# Nanobody substitutions against a bacterial nucleotidyl transferase domain

The target is a bacterial polymerase nucleotidyl transferase domain-containing protein.

Target sequence: MYKLCRVDIEQSGKIYEQLRELANLLKSEHKVNKVYLYGSFARGDFNEGSDIDLIIVGEFQGKMPQRIKKIFDLTSLPVEPLVYTEAEFEQMKQRPFLKQVLATAKEL

Starting nanobody, numbered sequentially along the chain: EVQLVESGGGLVQPGGSLRLSCTTSTSSFFVMSMGWYRQAPGKQRELVASISLRGFTNYADSMKGRFTISRDNARNTVFLEMNNLTTEDTAVYYCNARAYGPAGYFEEYWGQGTQVTVSS

Here is the predicted structure of the unmutated complex.
Amino acid sequence: MYKLCRVDIEQSGKIYEQLRELANLLKSEHKVNKVYLYGSFARGDFNEGSDIDLIIVGEFQGKMPQRIKKIFDLTSLPVEPLVYTEAEFEQMKQRPFLKQVLATAKEL
Amino acid sequence: EVQLVESGGGLVQPGGSLRLSCTTSTSSFFVMSMGWYRQAPGKQRELVASISLRGFTNYADSMKGRFTISRDNARNTVFLEMNNLTTEDTAVYYCNARAYGPAGYFEEYWGQGTQVTVSS
């Protein structure tokens, strides 16, 4: 269950609080070990059209699309999550995309 | 291998319109976001527009109101409608995609580019 909402720039502090709440829920109830914020929200230069870029690491079954759907069911925020198992994350850290984004990511 | 196949570029007069399209060469990729960048001679590549899997769009300030990005998720295809073109829009336009591939890697992919030339 989710309803997509565009970012309200004038309430950016509320959005970060909501992201922290989502990360806490994921860790406490969904076997998530780590949640990283990257992209414009990590840098602070987002706008109303921006997605909220997340990397989620934990215990997951199935393929990436099914894992992403589970995240969409938990939040109305305009997140674009990548959802890895710990083993996958350790392997993917060596790839160009994750090397670049993890350099400036913020752990939630 | 993964290829982004671009089409729709060409020569157009000022005030004219073009529609660019870009499709992945295979349906085995899970495509999260897609977008268009451009590079004019002697300038840096710049974002034109991007669109997320859920349909959120982001436009560079200078393109607002003239360009429209859209996507067809079933065909992994992104479109750029360009209206009221001026000579300042002359550039090579590159398709971009961030996707999860068959090897399990999430990577960023670029097309070879399509030339858009606005000249009277």

All structures and binding outcomes described here are computed predictions, not measurements.

1. R54H changes the binder's CDR2, where Arg54 lies against the target's Leu4 and Phe72 and hydrogen-bonds to the Leu77 backbone. The variant ranks about level with the starting design, which remains the parent. His54 gives up Leu4 but keeps Phe72 and bonds to the Val79 backbone instead. Histidine can both stack and hydrogen-bond, which may let it stand in for arginine here.

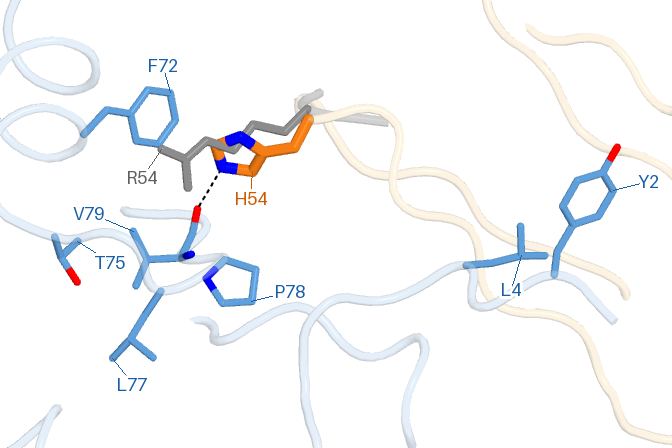
R54H beside target Leu4, Phe72, Leu77 and Val79, with the old side chain gray, the new one orange and target residues blue. In every panel, a dashed line is a polar contact in that particular model; some don't hold up in repeat predictions, and the text doesn't count them.

2. E107F replaces a CDR3 glutamate that forms a salt bridge with the target's Arg95. It ranks worse and is dropped. The variant cannot be placed reliably on the target, so there are no new contacts to interpret, though losing the charge pair is a plausible cost.

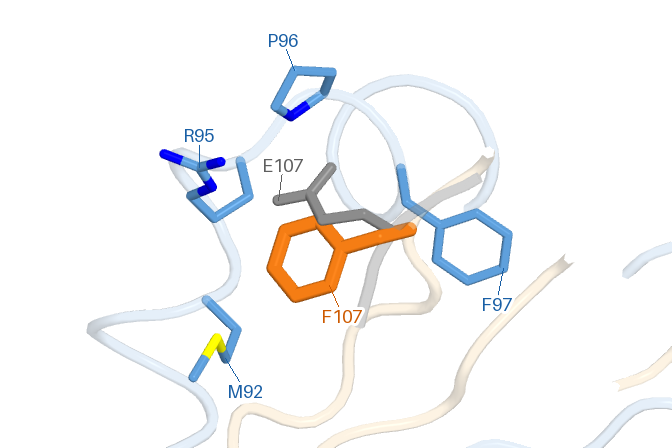
E107F laid onto the parent's pose, near target Met92, Arg95, Pro96 and Phe97.

3. F29S shrinks a CDR1 residue that has no consistent contact with the target. This variant ranks better and becomes the parent. Ser29 makes no lasting contact either. Elsewhere, the binder's Arg54 adds a hydrogen bond to the target's Val79 backbone, while its Arg98 loses a salt bridge to Glu80. The contacts do not explain the gain, which may come indirectly through the shape of the loop.

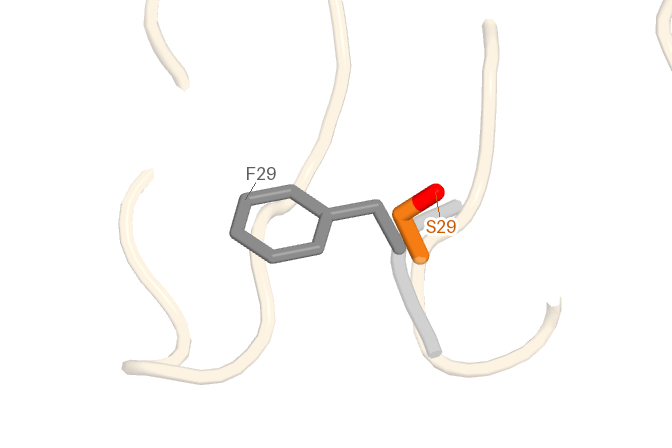
F29S, with no target residue close enough to be drawn.

4. R54W and F56L alter CDR2 together. In the parent, Arg54 touches the target's Leu4 and Phe72 and bonds to the backbone of Leu77 and Val79, while Phe56 rests against Leu4, Arg6 and Pro78. The pair ranks far worse and is discarded, with no dependable binding geometry predicted. Removing arginine's hydrogen-bonding group or the ring at 56 could each hurt, and this variant cannot separate them.

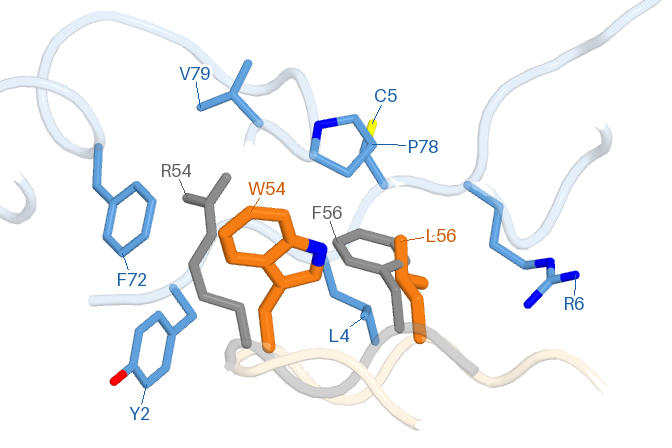
R54W and F56L near target Leu4, Arg6, Phe72, Pro78 and Val79.

5. M32P comes with E107R. In CDR1, Met32 contacts the target's Ile68 and Glu80, while Glu107 in this parent only grazes Arg95, Pro96 and Phe97. The result ranks far worse, its placement is uncertain, and neither substitution is kept. Proline may distort CDR1, and an arginine at 107 may be repelled by the target's Arg95.

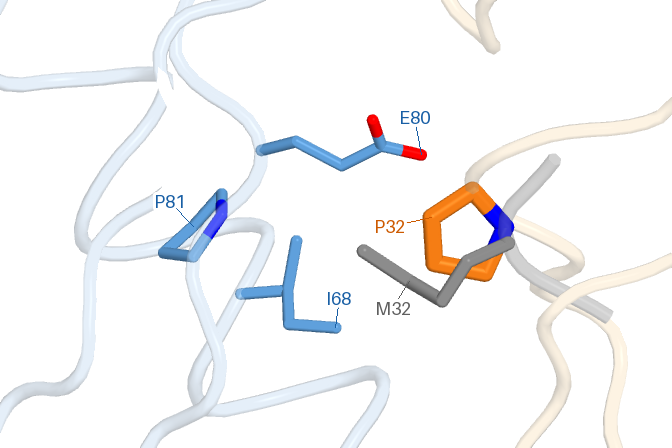
M32P beside target Ile68, Glu80 and Pro81.

6. S33R and G101A change CDR1 and CDR3. Ser33 just brushes the target's Glu80, and Gly101 makes no regular contact. The variant ranks far better, and both substitutions pass into the new parent. Arg33 forms salt bridges with the target's Asp51 and Glu80, while Ala101 stays clear of the interface. The binder shifts, bringing its Met32 against Phe72 and restoring the Arg98 bridge to Glu80. A long, positive side chain suits this acidic patch and is the likelier cause, although the two substitutions arrive together.

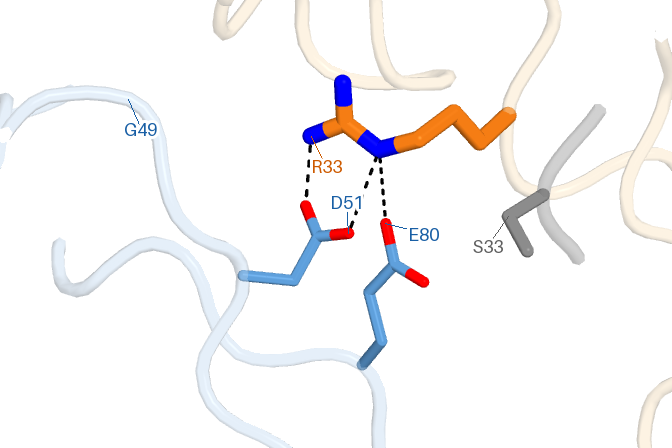
S33R beside target Gly49, Asp51 and Glu80.

7. R33T on its own replaces the arginine that pairs with the target's Asp51 and Glu80. It ranks far worse, so Arg33 stays. Thr33 hydrogen-bonds to Glu80 through both side chain and backbone but no longer engages Asp51, and the binder moves, taking its Met32 off Phe72. With Ala101 still present, this isolates position 33: a short, neutral side chain apparently cannot replace arginine's reach and charge.

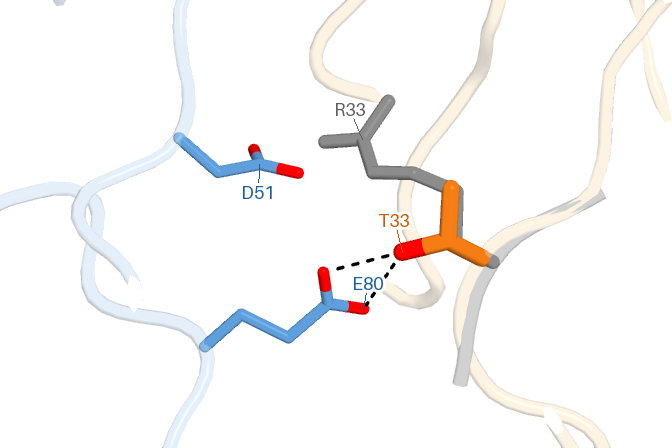
R33T near target Asp51 and Glu80, with the parent laid onto the new pose.

8. R33T now accompanies A101G, changing the partner of the target's Asp51 and Glu80 and reverting a CDR3 residue with no persistent contact. This too ranks far worse than the parent and is set aside. Thr33 bonds only to Glu80, the binder again shifts, and its Arg98 loses the Glu80 salt bridge. Threonine fares poorly with either residue at 101, so whether alanine contributes anything remains open.

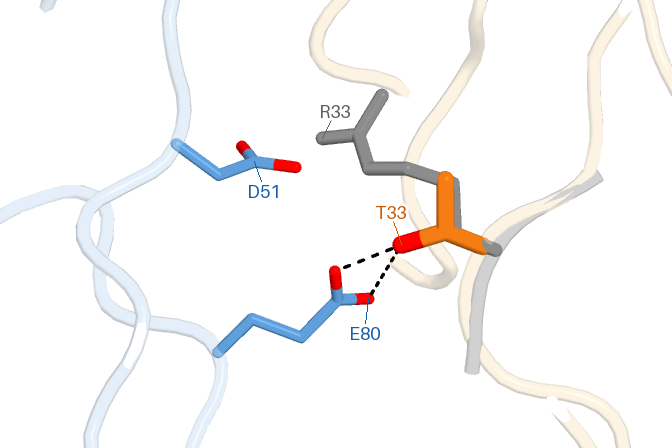
R33T beside target Asp51 and Glu80, with the parent superposed on the variant's pose.

9. R54K and N58I both fall in CDR2. Arg54 currently lies against the target's Phe72 and bonds to the backbone of Thr75 and Leu77, and Asn58 touches Gly49. The combination ranks worse, leaving the parent unchanged. Lys54 bonds to the backbone of Phe72 and Thr75, and Ile58 still meets Gly49, so the local contacts offer little explanation. The binder's Arg33 does lose its bridge to Glu80, but neither substitution can be singled out.

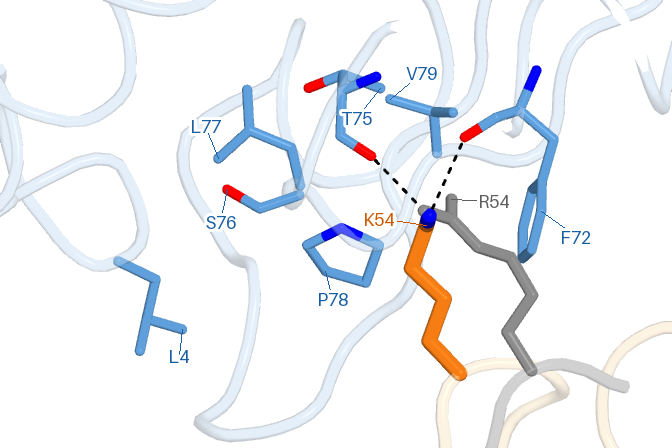
R54K among target Phe72, Thr75, Ser76 and Leu77.

10. F30I and F56Y replace two binder phenylalanines. Phe30 in CDR1 sits on the target's helical Pro65 and Ile68, and Phe56 in CDR2 on the loop residues Leu77 and Pro78. The variant ranks better and takes over as parent. Ile30 keeps the same partners, while Tyr56 retains Pro78 and adds a hydrogen bond to the Ser76 backbone. The binder's Arg54 gains a bond to the Phe72 backbone, though Arg33 lets go of Glu80. The tyrosine hydroxyl is an attractive explanation, but Ile30 may share the credit.

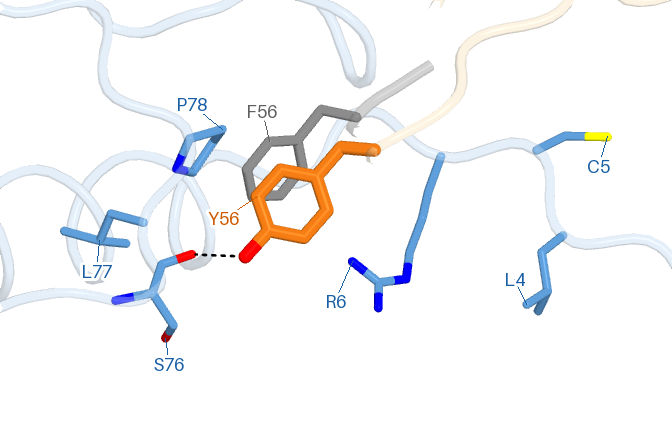
F56Y next to target Ser76, Leu77 and Pro78.

11. R54W is now made alone, replacing an arginine that touches the target's Phe72 and bonds to the backbone of Phe72, Thr75 and Leu77. It ranks worse and is not retained. Trp54 spreads over Lys3, Leu4, Cys5, Phe72, Pro78 and Val79 but makes none of those hydrogen bonds. The binder's Tyr56 also loses its bond to Ser76, and Arg98 its bridge to Asp53. Broader contact seems not to compensate for the polar interactions given up.

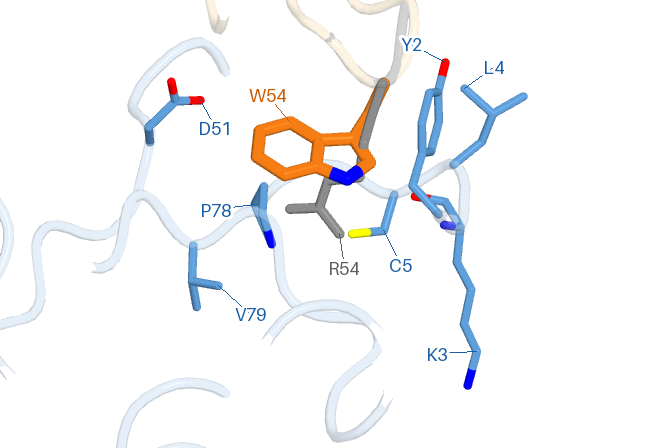
R54W near target Lys3, Leu4, Cys5, Pro78 and Val79, with the parent laid onto the new pose.

12. Y56N exchanges the CDR2 tyrosine that covers the target's Pro78 and bonds to the Ser76 backbone. The variant ranks far worse, and Tyr56 is kept. Asn56 finds a hydrogen bond to Asp51 but loses both original contacts. Since phenylalanine also served here in earlier parents, the important feature is probably an aromatic ring against the proline.

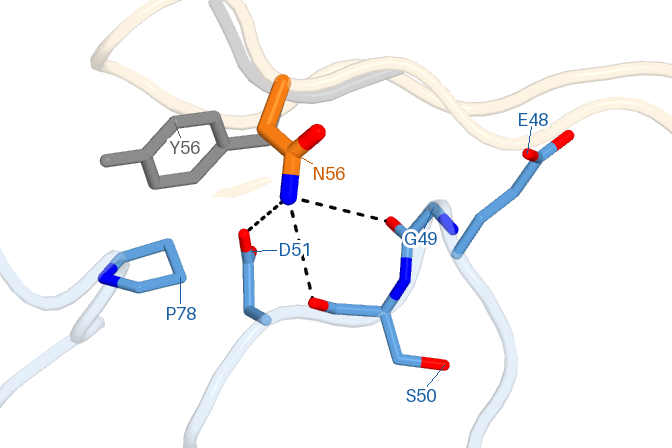
Y56N near target Gly49, Asp51 and Pro78, with the parent superposed on the variant's pose.

13. I30K and Y105S act on CDR1 and CDR3, where Ile30 meets the target's Pro65 and Ile68 and Tyr105 leans on Phe97. Together they rank far worse and are rejected. Lys30 makes only marginal contact with Pro65. Ser105 still touches Phe97, but the neighbouring binder residue Phe106 loses Ile68 and Pro81. A charge on a nonpolar helix face and the loss of a large ring could both weaken the predicted interface.

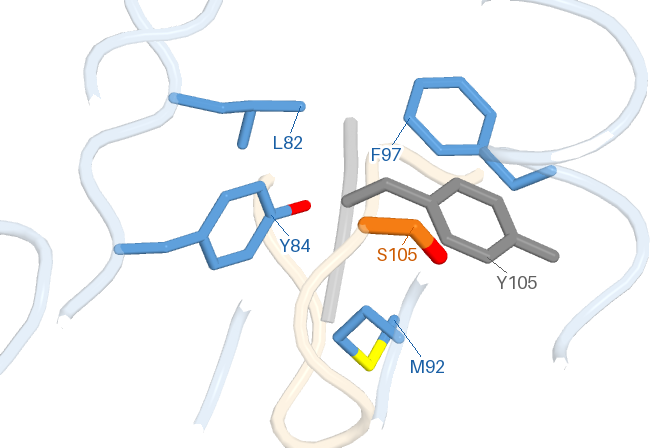
Y105S near target Leu82, Tyr84, Met92 and Phe97.

14. R54F and R98S replace two binder arginines. Arg54 bonds to the target backbone at Phe72, Thr75 and Leu77, and Arg98 in CDR3 forms salt bridges with the strand residues Asp53 and Glu80. The variant ranks far worse, so both arginines remain. In a shifted pose, Phe54 lies against Lys69 and Phe72 without backbone bonds, and Ser98 offers only a hydrogen bond to Glu80. Both polar anchors are eroded at once, so their shares of the loss are unknown.

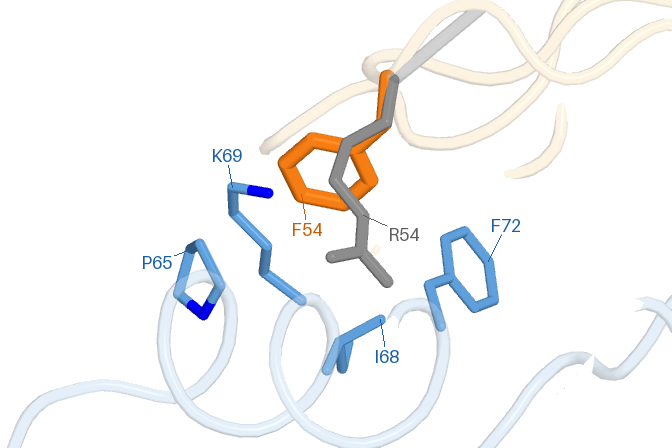
R54F near target Pro65, Ile68, Lys69 and Phe72, with the parent laid onto the new pose.

15. I30F restores the original residue against the target's Pro65 and Ile68, and F106L replaces a CDR3 ring nestled among Ile68, Glu80, Pro81 and Leu82. This pairing ranks far worse and goes no further. Phe30 keeps the contacts of Ile30, whereas Leu106 scarcely reaches Glu80 and loses the rest. That points to position 106, where leucine may be too small to span helix and strand, although it is not tested alone.

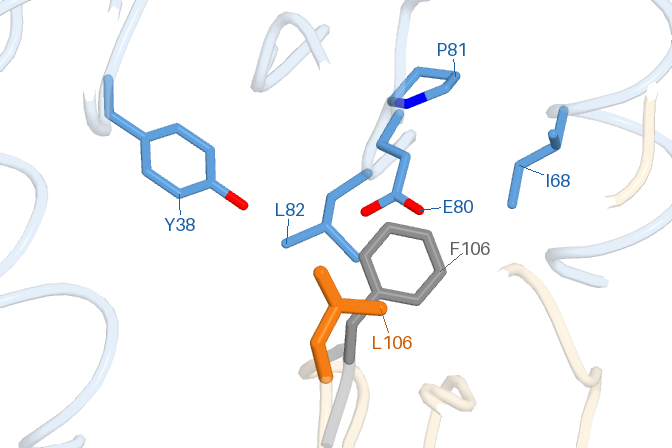
F106L among target Tyr38, Ile68, Glu80, Pro81 and Leu82.

16. R98K and F106V both change CDR3. Arg98 pairs with the target's Asp53 and Glu80, and Phe106 contacts Ile68, Glu80, Pro81 and Leu82. Ranking far worse, the variant leaves the parent in place. Lys98 keeps the positive charge yet forms neither salt bridge, and Val106 touches only Leu82. Arginine's broad guanidinium group may be needed to engage both carboxylates, but the smaller residue at 106 could equally account for the result.

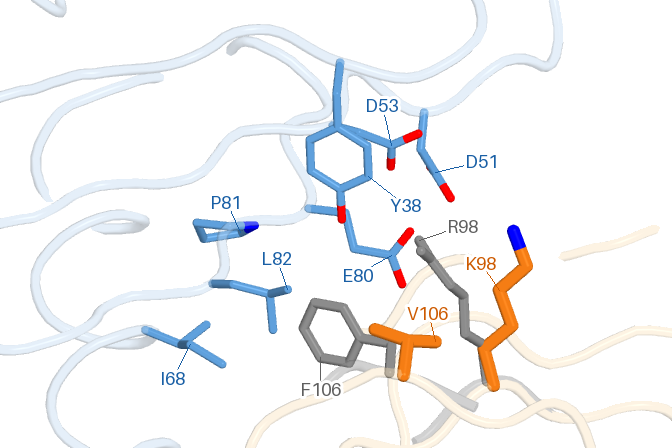
R98K and F106V near target Asp53, Ile68, Glu80, Pro81 and Leu82.

17. R54L is combined with G104D. Arg54 touches the target's Phe72 and bonds to the backbone there and at Thr75 and Leu77, while Gly104 in CDR3 hydrogen-bonds through its own backbone to Tyr84. The variant ranks far worse and is not carried forward. Asp104 preserves that bond, contacts Met92 and gains a salt bridge with Arg95. Leu54, however, retains only the Phe72 contact, and the binder's Arg98 loses Asp53. The missing hydrogen bonds at 54 are a likely cost, though replacing a flexible glycine may also strain CDR3.

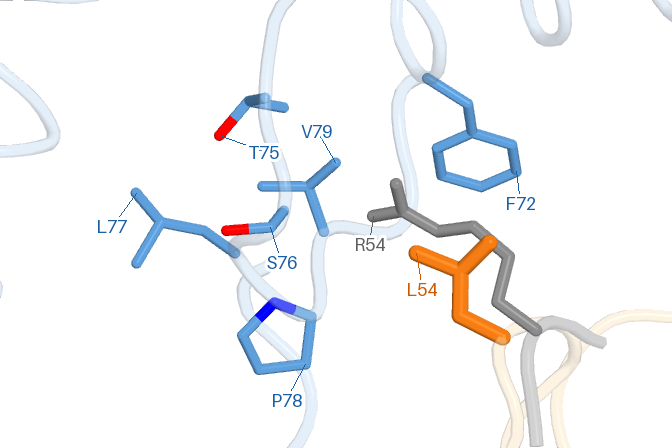
R54L beside target Phe72, Thr75, Ser76 and Leu77.

The best design overall is variant 10, carrying F29S, F30I, S33R, F56Y and G101A. It ranks far better than the starting nanobody, and its interface is predicted with confidence.

Final sequence: EVQLVESGGGLVQPGGSLRLSCTTSTSSSIVMRMGWYRQAPGKQRELVASISLRGYTNYADSMKGRFTISRDNARNTVFLEMNNLTTEDTAVYYCNARAYAPAGYFEEYWGQGTQVTVSS

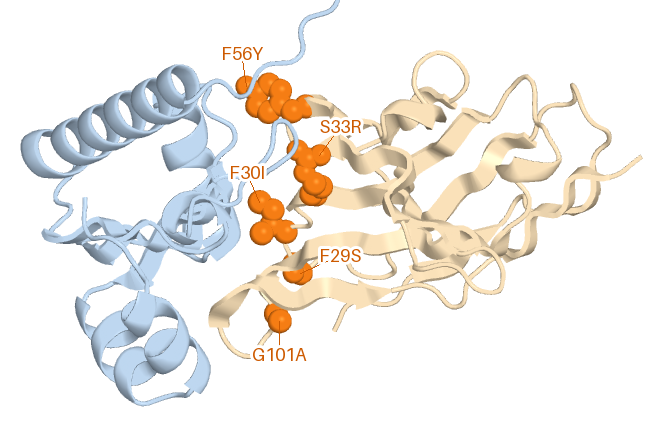
The final complex, with the target pale blue, the binder pale orange and side chains that differ from the start as orange spheres.

Against this target, the predictions favor arginines facing the acidic patch: binder Arg33 for Asp51, and Arg98 for Asp53 and Glu80. The evidence is clearest at 33, where threonine is a poor substitute. At binder position 54 they favor a side chain that can lie against Phe72 while hydrogen-bonding to the nearby target backbone. Arginine does this, and histidine matches it in the starting design. Position 56 is best served by an aromatic ring over the target's Pro78, with tyrosine also reaching the Ser76 backbone.

Nonpolar contacts complete the modelled interface. The binder's Ile30 covers Pro65 and Ile68, Met32 meets Phe72, Tyr100 touches Met64 and Leu82, Tyr105 rests on Phe97, and Phe106 spans Ile68 and the Glu80 to Leu82 strand. At binder position 29, away from the target, serine is preferred to phenylalanine.

The predictions argue against bulky or purely hydrophobic replacements at 54, asparagine at 56 and phenylalanine at 107. On the less direct evidence of paired substitutions, they also disfavor lysine at 30, proline at 32, serine or lysine at 98, and smaller side chains at 105 and 106.